Shaping an antibody interface against a DUF1249 protein

Our target is a DUF1249 domain-containing protein from Betaproteobacteria: MNPNLFHRLYQRLSDLVPDLANVTLGSTFFAPPRIAGDMSIYCSVSSVQDGVIELEMAHDQVVKGEEQPAPWMVFRVDVVNQQAELLAVQDEWRYEVVYSEDNRANPRRIPMNLFAVNWLTIMLNLHSVFQPVAAPALTLA

Our starting binder is an antibody Fv, with heavy (HC) and light (LC) variable domains: VH: QITLKESGPTLVKPTQTLTLTCTVSGFSLRIMAVHWIRQPPGKALEWLGVIKFSGKTIYNAAFMSRLTITKDNSKNQVVLTMNNMDPVDTATYYCARSSQSSNLLIYWGQGTLVTVSS VL: DIQMTQSPSSLSASVGDRVTITCKASQDIDDKLAWYQQKPGKAPKLLIYDASGRVTGVPDRFSGSGYGTDFTFTISSLQPEDIATYFCQQYDSSTVTFGQGTKLEIK

This is the structural model for those sequences.
């Protein structure tokens, strides 16, 4: 039986982010490039509330000495039900938000979440595994 | 990677309009909200307002007659405009970012002191 | 409009002491309360969220508790570097409100 889209998204995030169910606010993770030309990706926990986590994921790719915008994504993760949802995506060409401030779903909700599953599958296939990073900006250092 | 930085004049005369700019990096104003907060010397933090990803604004009622928050998504800038400044408005002004899910203020700028004197 | 009443306004304690600061909300805010530490000349730093959750890297001696309207922030064993002003914040509504602050000094 194939898992549903949002459970598949949760599975990809869980495979990529160490100990996803137990992350705390301000946790930061980094997946370094394996070879020259591959992207670095960062993930940070921006909200933790009642078994629901908000993750931000962004790329840090430098081209010609300048940081380039790359897919920046926000996920909502329901640890209790093992489901996740892409809430927003921005790259060089577009930005899309899944829910309006009135909580109305964007008609592109399903295509956006399928994109996220496929993107994370690529990240996992390239063996880009997140590692915890010290986060002195949110700690007393 | 997430940073916010306030810039603008440090001295303003009474009755003049204050304009401060918050320049952001490491996140998108098209997706995240930015708040303005101030702190008079030796006093409590005062929340001024927020501009949401859609451009919708919510202001503290005590300031809303004098206060405008705008943004330029492509320049990564959020702008505070406060009319009719008075010496009691002397404070350190901060910008801060909240998450998609809540008004919790996890990332703050370093702040900029604005002095209002004749 | 949710008002936050914080007490005491100032507090003096010795190294190793247990320190307790309280915040009271004018209405039920569930657990949507944060605690900040602010050192002179610096922006506030978030220590506690959702009344009791510690931000990554915050020492174990800092803790929070409460639900509804009454909230408590505790430093279990005061250290010299804990000299600061501490603020609570509600984030249950579309607006944000801070407590008045508690200035903590070492005897």
């Amino acid at each position: 039986m194939n898992p549903n889209l949002f459970h598949r998204l949760y599975q990809r995030l869980s495979d990529l982010v160490p100990d996803l169910a137990n992350v705390t606010l301000g946790s930061t993770f980094f997946a370094p490039p394996r070879i020259a030309g591959d992207m670095s990706i960062y993930c940070s926990v921006s909200s933790v509330q009642d078994g629901v986590i908000e993750l931000e994921m962004a790329h840090d790719q430098v081209v010609k000495g300048e940081e380039q915008p790359a897919p920046w994504m926000v996920f909502r993760v329901d640890v209790v039900n093992q489901q996740a949802e892409l809430l927003a995506v921005q790259d060089e060409w577009r930005y899309e938000v899944v829910y309006s401030e009135d909580n109305r779903a964007n008609p592109r909700r399903i295509p956006m979440n399928l994109f996220a599953v496929n993107w994370l599958t690529i990240m996992l296939n390239l063996h880009s595994v997140f590692q915890p990073v010290a986060a002195p900006a949110l700690t007393l250092a | 990677q997430i940073t916010l930085k306030e810039s603008g004049p440090t001295l303003v005369k009474p009755t003049q309009t204050l304009t401060l700019t918050c320049t952001v990096s490491g996140f998108s104003l098209r997706i995240m909200a930015v708040h303005w907060i101030r702190q008079p010397p030796g006093k409590a933090l005062e929340w001024l307002g927020v501009i949401k990803f859609s451009g919708k604004t919510i202001y503290n009622a005590a300031f809303m007659s004098r206060l405008t928050i705008t943004k330029d998504n492509s320049k990564n800038q959020v702008v505070l405009t406060m009319n009719n400044m008075d010496p009691v408005d002397t404070a350190t002004y901060y910008c801060a970012r909240s998450s998609q899910s809540s008004n919790l203020l996890i990332y703050w700028g370093q702040g900029t002191l604005v002095t209002v004197s004749s | 409009d949710i008002q936050m009443t914080q007490s005491p306004s100032s507090l003096s304690a010795s190294v190793g002491d247990r320190v307790t600061i309280t915040c009271k909300a004018s209405q039920d805010i569930d657990d949507k309360l944060a605690w900040y530490q602010q050192k002179p000349g610096k922006a506030p730093k978030l220590l506690i969220y959702d009344a009791s959750g510690r931000v990554t890297g915050v020492p174990d001696r800092f803790s929070g508790s409460g639900y509804g309207t009454d909230f408590t922030f505790t430093i279990s064993s005061l250290q010299p570097e804990d000299i600061a002003t501490y603020f609570c914040q509600q984030y249950d509504s579309s607006t944000v409100t801070f407590g008045q602050g508690t200035k903590l000094e070492i005897k």

The site is mostly beta strands and adjoining loops. The heavy chain covers a hydrophobic patch around W72 and meets the acidic E54, E56 and E101, while the light chain lies over T24 to S27 and V48 to D50. Binder residues always carry HC or LC, and unprefixed ones belong to the target. Numbering is sequential along each chain and follows no antibody scheme.

All the structures and outcomes here come from computation, not from experiment. Each candidate is built on, and compared with, the best design so far, which we call the template.

We begin in CDR-L2. For the LC T56N variant, predicted affinity holds about steady. Threonine hydrogen-bonds to T24, S27 and the L25 backbone. Asparagine keeps only the backbone-to-backbone bond with L25, but it rests against G26 and S27, which may compensate. The template keeps threonine.

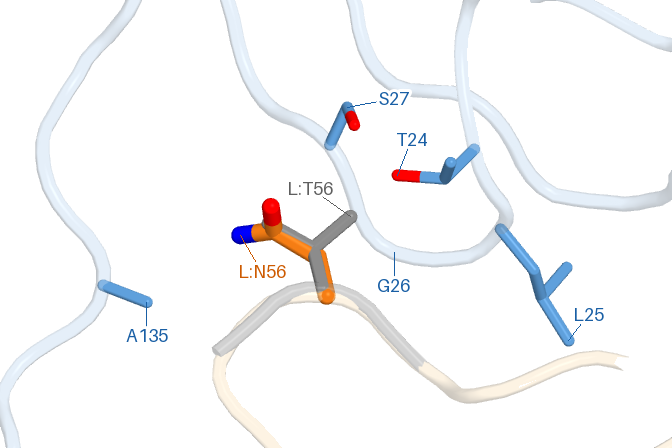
LC T56N, with the old side chain gray, the new one orange, and target residues including T24 to S27 blue. Only one of the repeated predictions is pictured each time, with dashes for its possible hydrogen bonds; some don't hold up in repeat predictions, and the text doesn't count them.

With HC Q100Y, in CDR-H3, predicted affinity goes sharply up. Glutamine touches V74 and bonds to E54 through its backbone. Tyrosine does both and also packs against E54, L87 and A88, so its ring probably covers hydrophobic strand surface that glutamine leaves open. Elsewhere, HC F27 gains contact with W72, and LC K32 bonds to Q49. This becomes the template.

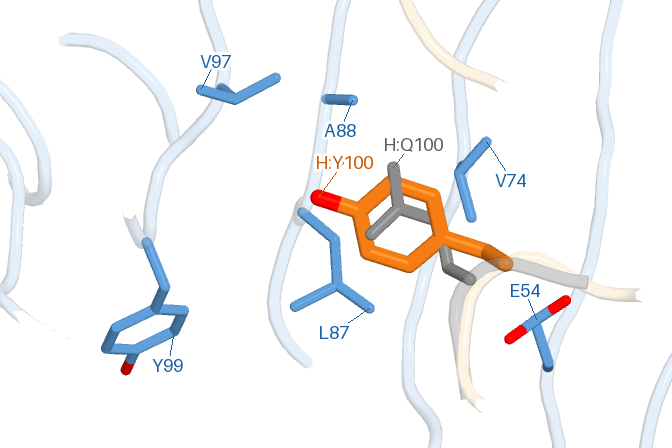
HC Q100Y among target E54, V74, L87 and A88.

In the candidate combining HC S54F, LC Y49F and LC V55I, modelled recognition is far poorer than in the template. No reliable pose emerges. The phenylalanines remove hydroxyls from CDR-H2 and the light framework, where the old residues bond to E101 and the L25 backbone. That may be the cost, though we cannot separate it from the CDR-L2 change beside L25.

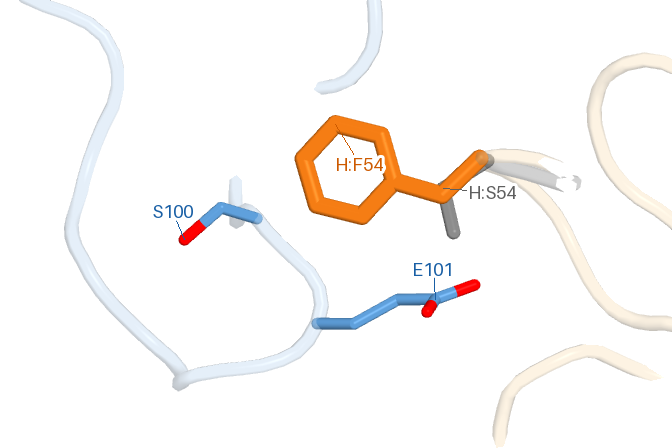
HC S54F laid onto the template's pose, near target S100 and E101.

If the binder takes on HC G26L, HC F27M and LC Y49R, its engagement is expected to be greatly impaired. In the template, the two CDR-H1 residues lie by W72, and LC Y49 rests on L25 and V48. Losing aromatic packing or putting charge beside nonpolar residues could hurt, but the variant cannot be placed with confidence.

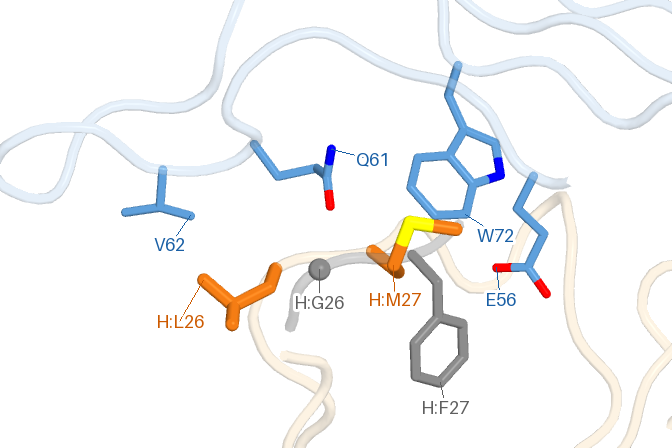
HC G26L and HC F27M laid onto the template's pose, near target Q61 and W72.

Now consider HC I31E, in CDR-H1, which greatly weakens predicted affinity. Isoleucine nestles among W72, A88, V89 and Y95. Glutamate gives no dependable pose, plausibly because a carboxylate is costly to bury in such a nonpolar spot.

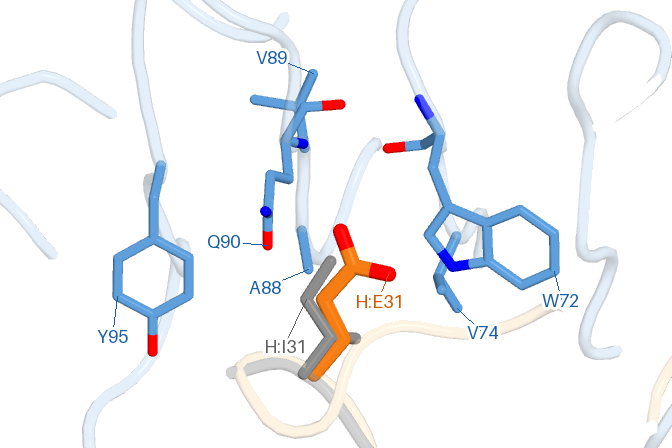
HC I31E laid onto the template's pose, among target W72, A88, V89 and Y95.

HC S28K, LC Y49A and LC D50F, applied together, yield a binder predicted to be tighter. In CDR-H1, lysine trades serine's hydrogen bond to Q90 for packing along W72 and Q90. Alanine gives up tyrosine's bond to L25 and most of its packing, while the new CDR-L2 phenylalanine covers V48 as well as Q49. One ring may be standing in for another, but no single mutation can take the credit. All three enter the template.

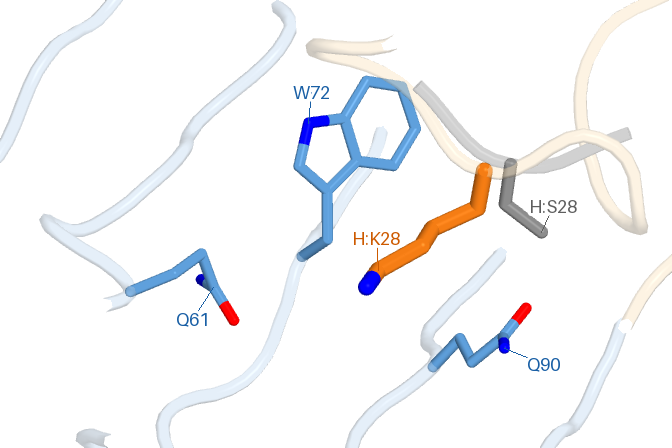
HC S28K beside target Q61, W72 and Q90.

For the HC R30N variant, in CDR-H1, computed affinity declines steeply. Asparagine keeps arginine's contacts with Q90 and Y95 and even adds a hydrogen bond to Q90, so the local contacts do not explain the drop. Losses elsewhere, including HC M32 against W72, may contribute.

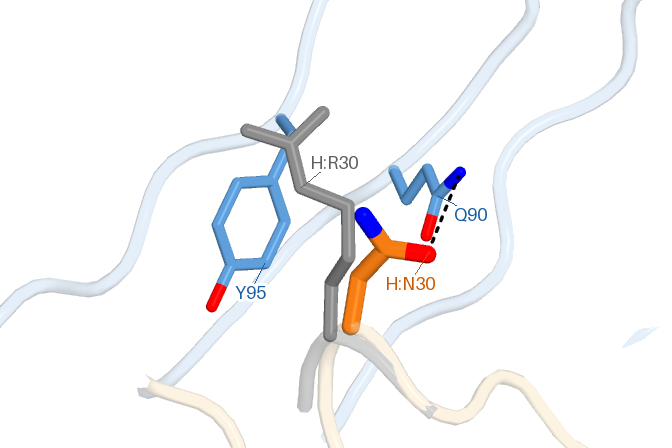
HC R30N beside target Q90 and Y95.

With HC Y100F, HC Y107F and LC A49D, predicted affinity goes sharply down. Both CDR-H3 rings keep their contacts, while aspartate now presses against L25. HC I31 also loses V89, and HC M32 loses W72. A charge against leucine is a reasonable suspect, but the missing hydroxyls could matter too.

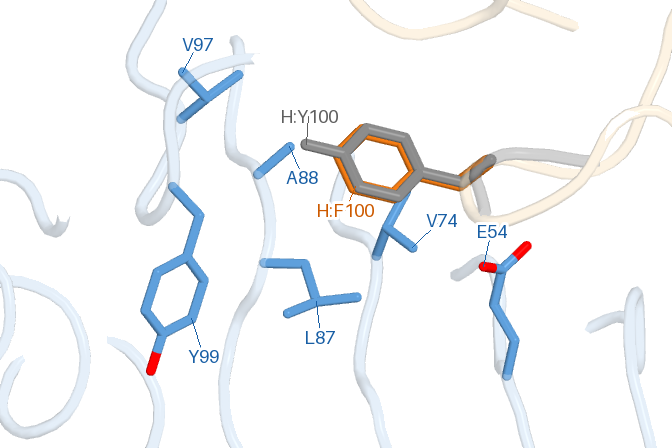
HC Y100F among target E54, V74, L87 and A88.

In the HC F53M variant, modelled recognition is poorer than in the template. This CDR-H2 phenylalanine lies against V97 and E101, whereas methionine only grazes Y95 and V97. HC K52 and HC K56 lose E101 as well, suggesting that the ring helps seat the loop.

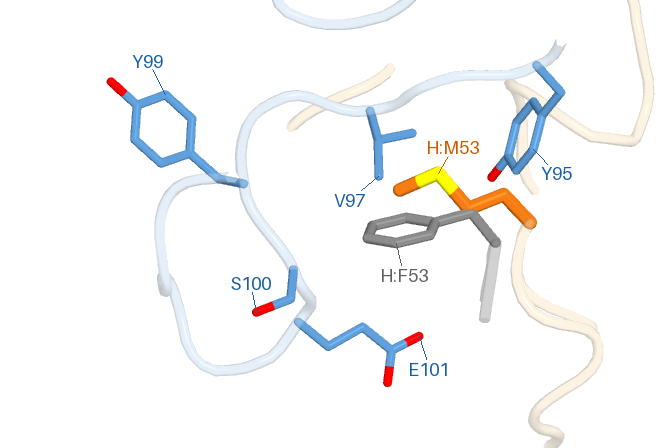
HC F53M near target Y95, V97 and E101.

If the binder takes on HC K52R, also in CDR-H2, its engagement is expected to be enhanced. Lysine simply touches E101, while arginine adds a salt bridge. Both are positive, so the advantage probably lies in the reach and geometry of the guanidinium group. HC S54 also gains packing with E101, and HC Y107 with L140. We carry this mutation forward.

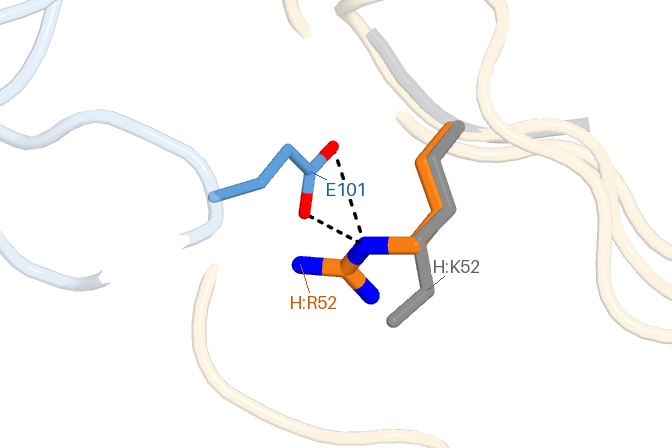
HC K52R beside target E101.

Next come HC R30P, HC I31A and HC S101R, which together greatly weaken predicted affinity. There is no trustworthy pose, so we reason from the template. Proline may distort the CDR-H1 backbone that bonds to Y95, alanine would fill less of the W72 patch, and arginine replaces a small CDR-H3 residue already bonded to E54.

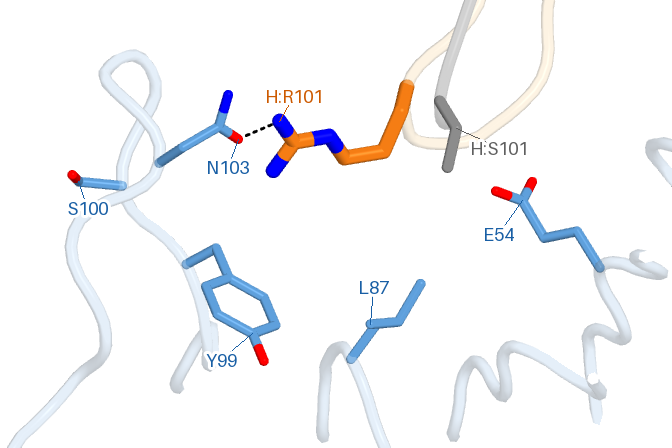
HC S101R near target E54, L87 and Y99.

HC F53L, LC D31H and LC V55H, applied to the template, yield a far looser binder in the prediction. They remove the ring on V97, a CDR-L1 aspartate bonded to Q49, and a valine against L25 and L138. Any relief of repulsion between that aspartate and the target's D50 seems insufficient, although the new pose is too uncertain to inspect.

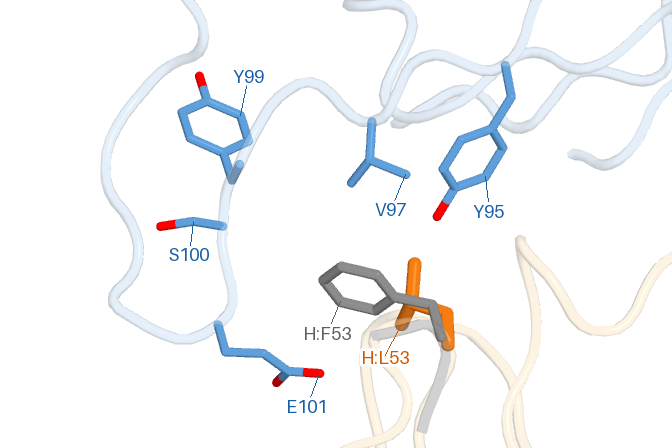
HC F53L laid onto the template's pose, near target V97, S100 and E101.

For the HC F27W variant, predicted affinity falls a long way. Phenylalanine sits against W72, but tryptophan meets Y42, C43 and A58, and the binder shifts. Despite a new salt bridge from HC K56 to E101, HC R30 loses its bond to Y95, and HC I31 leaves A88 and V89. The larger ring apparently unseats CDR-H1.

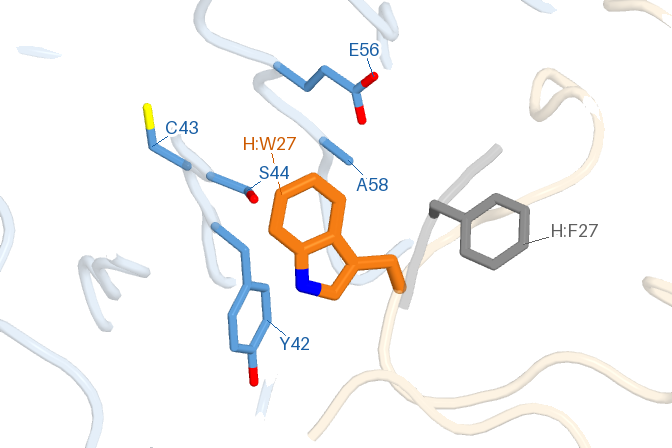
HC F27W near target Y42, C43 and A58, with the old binder laid onto the new pose.

With HC G26W, computed affinity is down heavily. Glycine only brushes W72, while tryptophan reaches D60, and HC F53 loses S100. These changes hardly explain so large an effect. Perhaps CDR-H1 needs glycine's backbone freedom here.

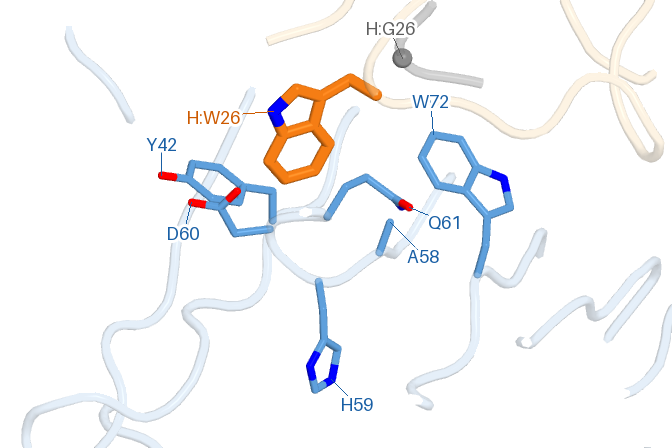
HC G26W near target D60, Q61 and W72.

In the HC S99H variant, predicted recognition is far poorer than in the template. This CDR-H3 serine makes only glancing contact with S46 and E54, yet histidine leaves no convincing pose. There may simply be no room for a ring.

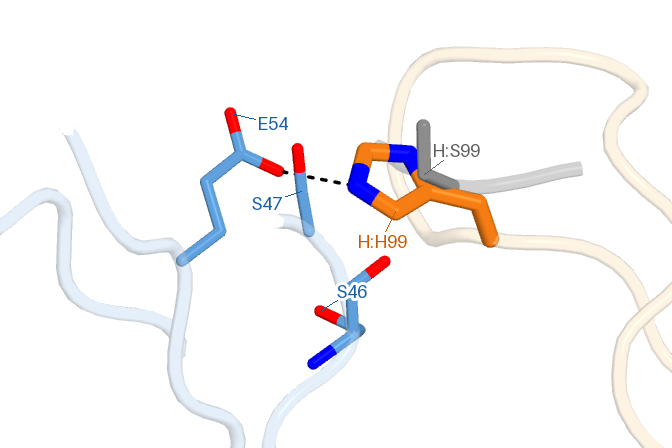
HC S99H near target S46, S47 and E54.

If the binder takes on HC I31P, HC Y107K and LC T56A, its engagement is expected to suffer badly. Proline retains W72 and Y95 but lets go of A88 through Q90. Lysine makes no lasting contact where tyrosine lies on L138 and L140, and alanine keeps only the backbone bond to L25. Any of these losses could contribute.

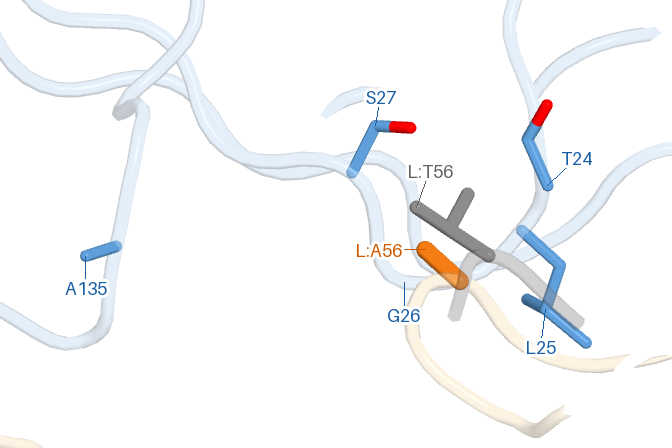
LC T56A beside target T24, L25, G26 and S27.

Now take HC S54N, HC R97K and HC I106V, which together greatly weaken modelled affinity. In the template, the serine bonds to E101, while in CDR-H3 the arginine forms a salt bridge with E56 and the isoleucine touches S46 and L138. These swaps are chemically mild, so exact length and shape may matter, but without a credible pose the cause remains open.

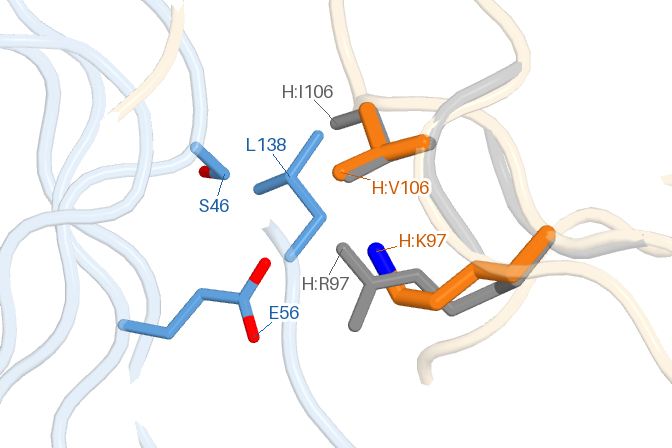
HC R97K and HC I106V laid onto the template's pose, near target S46, E56 and L138.

The best design overall carries HC S28K, HC K52R, HC Q100Y, LC Y49A and LC D50F. It ranks far above the start, and its interface is predicted with confidence.

Here is its sequence: VH: QITLKESGPTLVKPTQTLTLTCTVSGFKLRIMAVHWIRQPPGKALEWLGVIRFSGKTIYNAAFMSRLTITKDNSKNQVVLTMNNMDPVDTATYYCARSSYSSNLLIYWGQGTLVTVSS VL: DIQMTQSPSSLSASVGDRVTITCKASQDIDDKLAWYQQKPGKAPKLLIAFASGRVTGVPDRFSGSGYGTDFTFTISSLQPEDIATYFCQQYDSSTVTFGQGTKLEIK

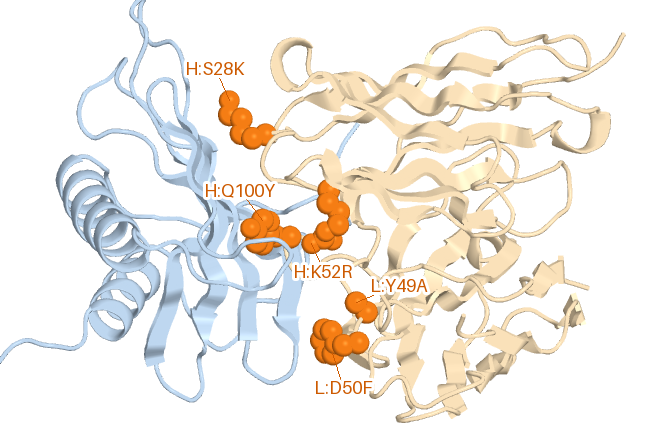
The whole final complex, with the target pale blue, the binder pale orange, and side chains that differ from the start as orange spheres.

So what does this target want? The predictions favor nonpolar packing across its strands: tyrosine at HC 100 over V74, L87 and A88, isoleucine at HC 31 and phenylalanine at HC 27 by W72, and phenylalanine at HC 53 on V97. They also favor arginine at HC 52 for E101, and arginine over asparagine at HC 30.

Other features of the best model are supported only by grouped mutations. These include HC R97, HC S101 and HC S54 as partners for the glutamates, HC K28 along W72, LC F50 on V48 alongside a small LC A49, and HC Y107 and LC V55 against the target's leucines. At LC 56, threonine and asparagine fare about equally.

The predictions argue against charge at HC 31, bulky rings at HC 26 or HC 99, a larger ring at HC 27, and giving up the ring at HC 53.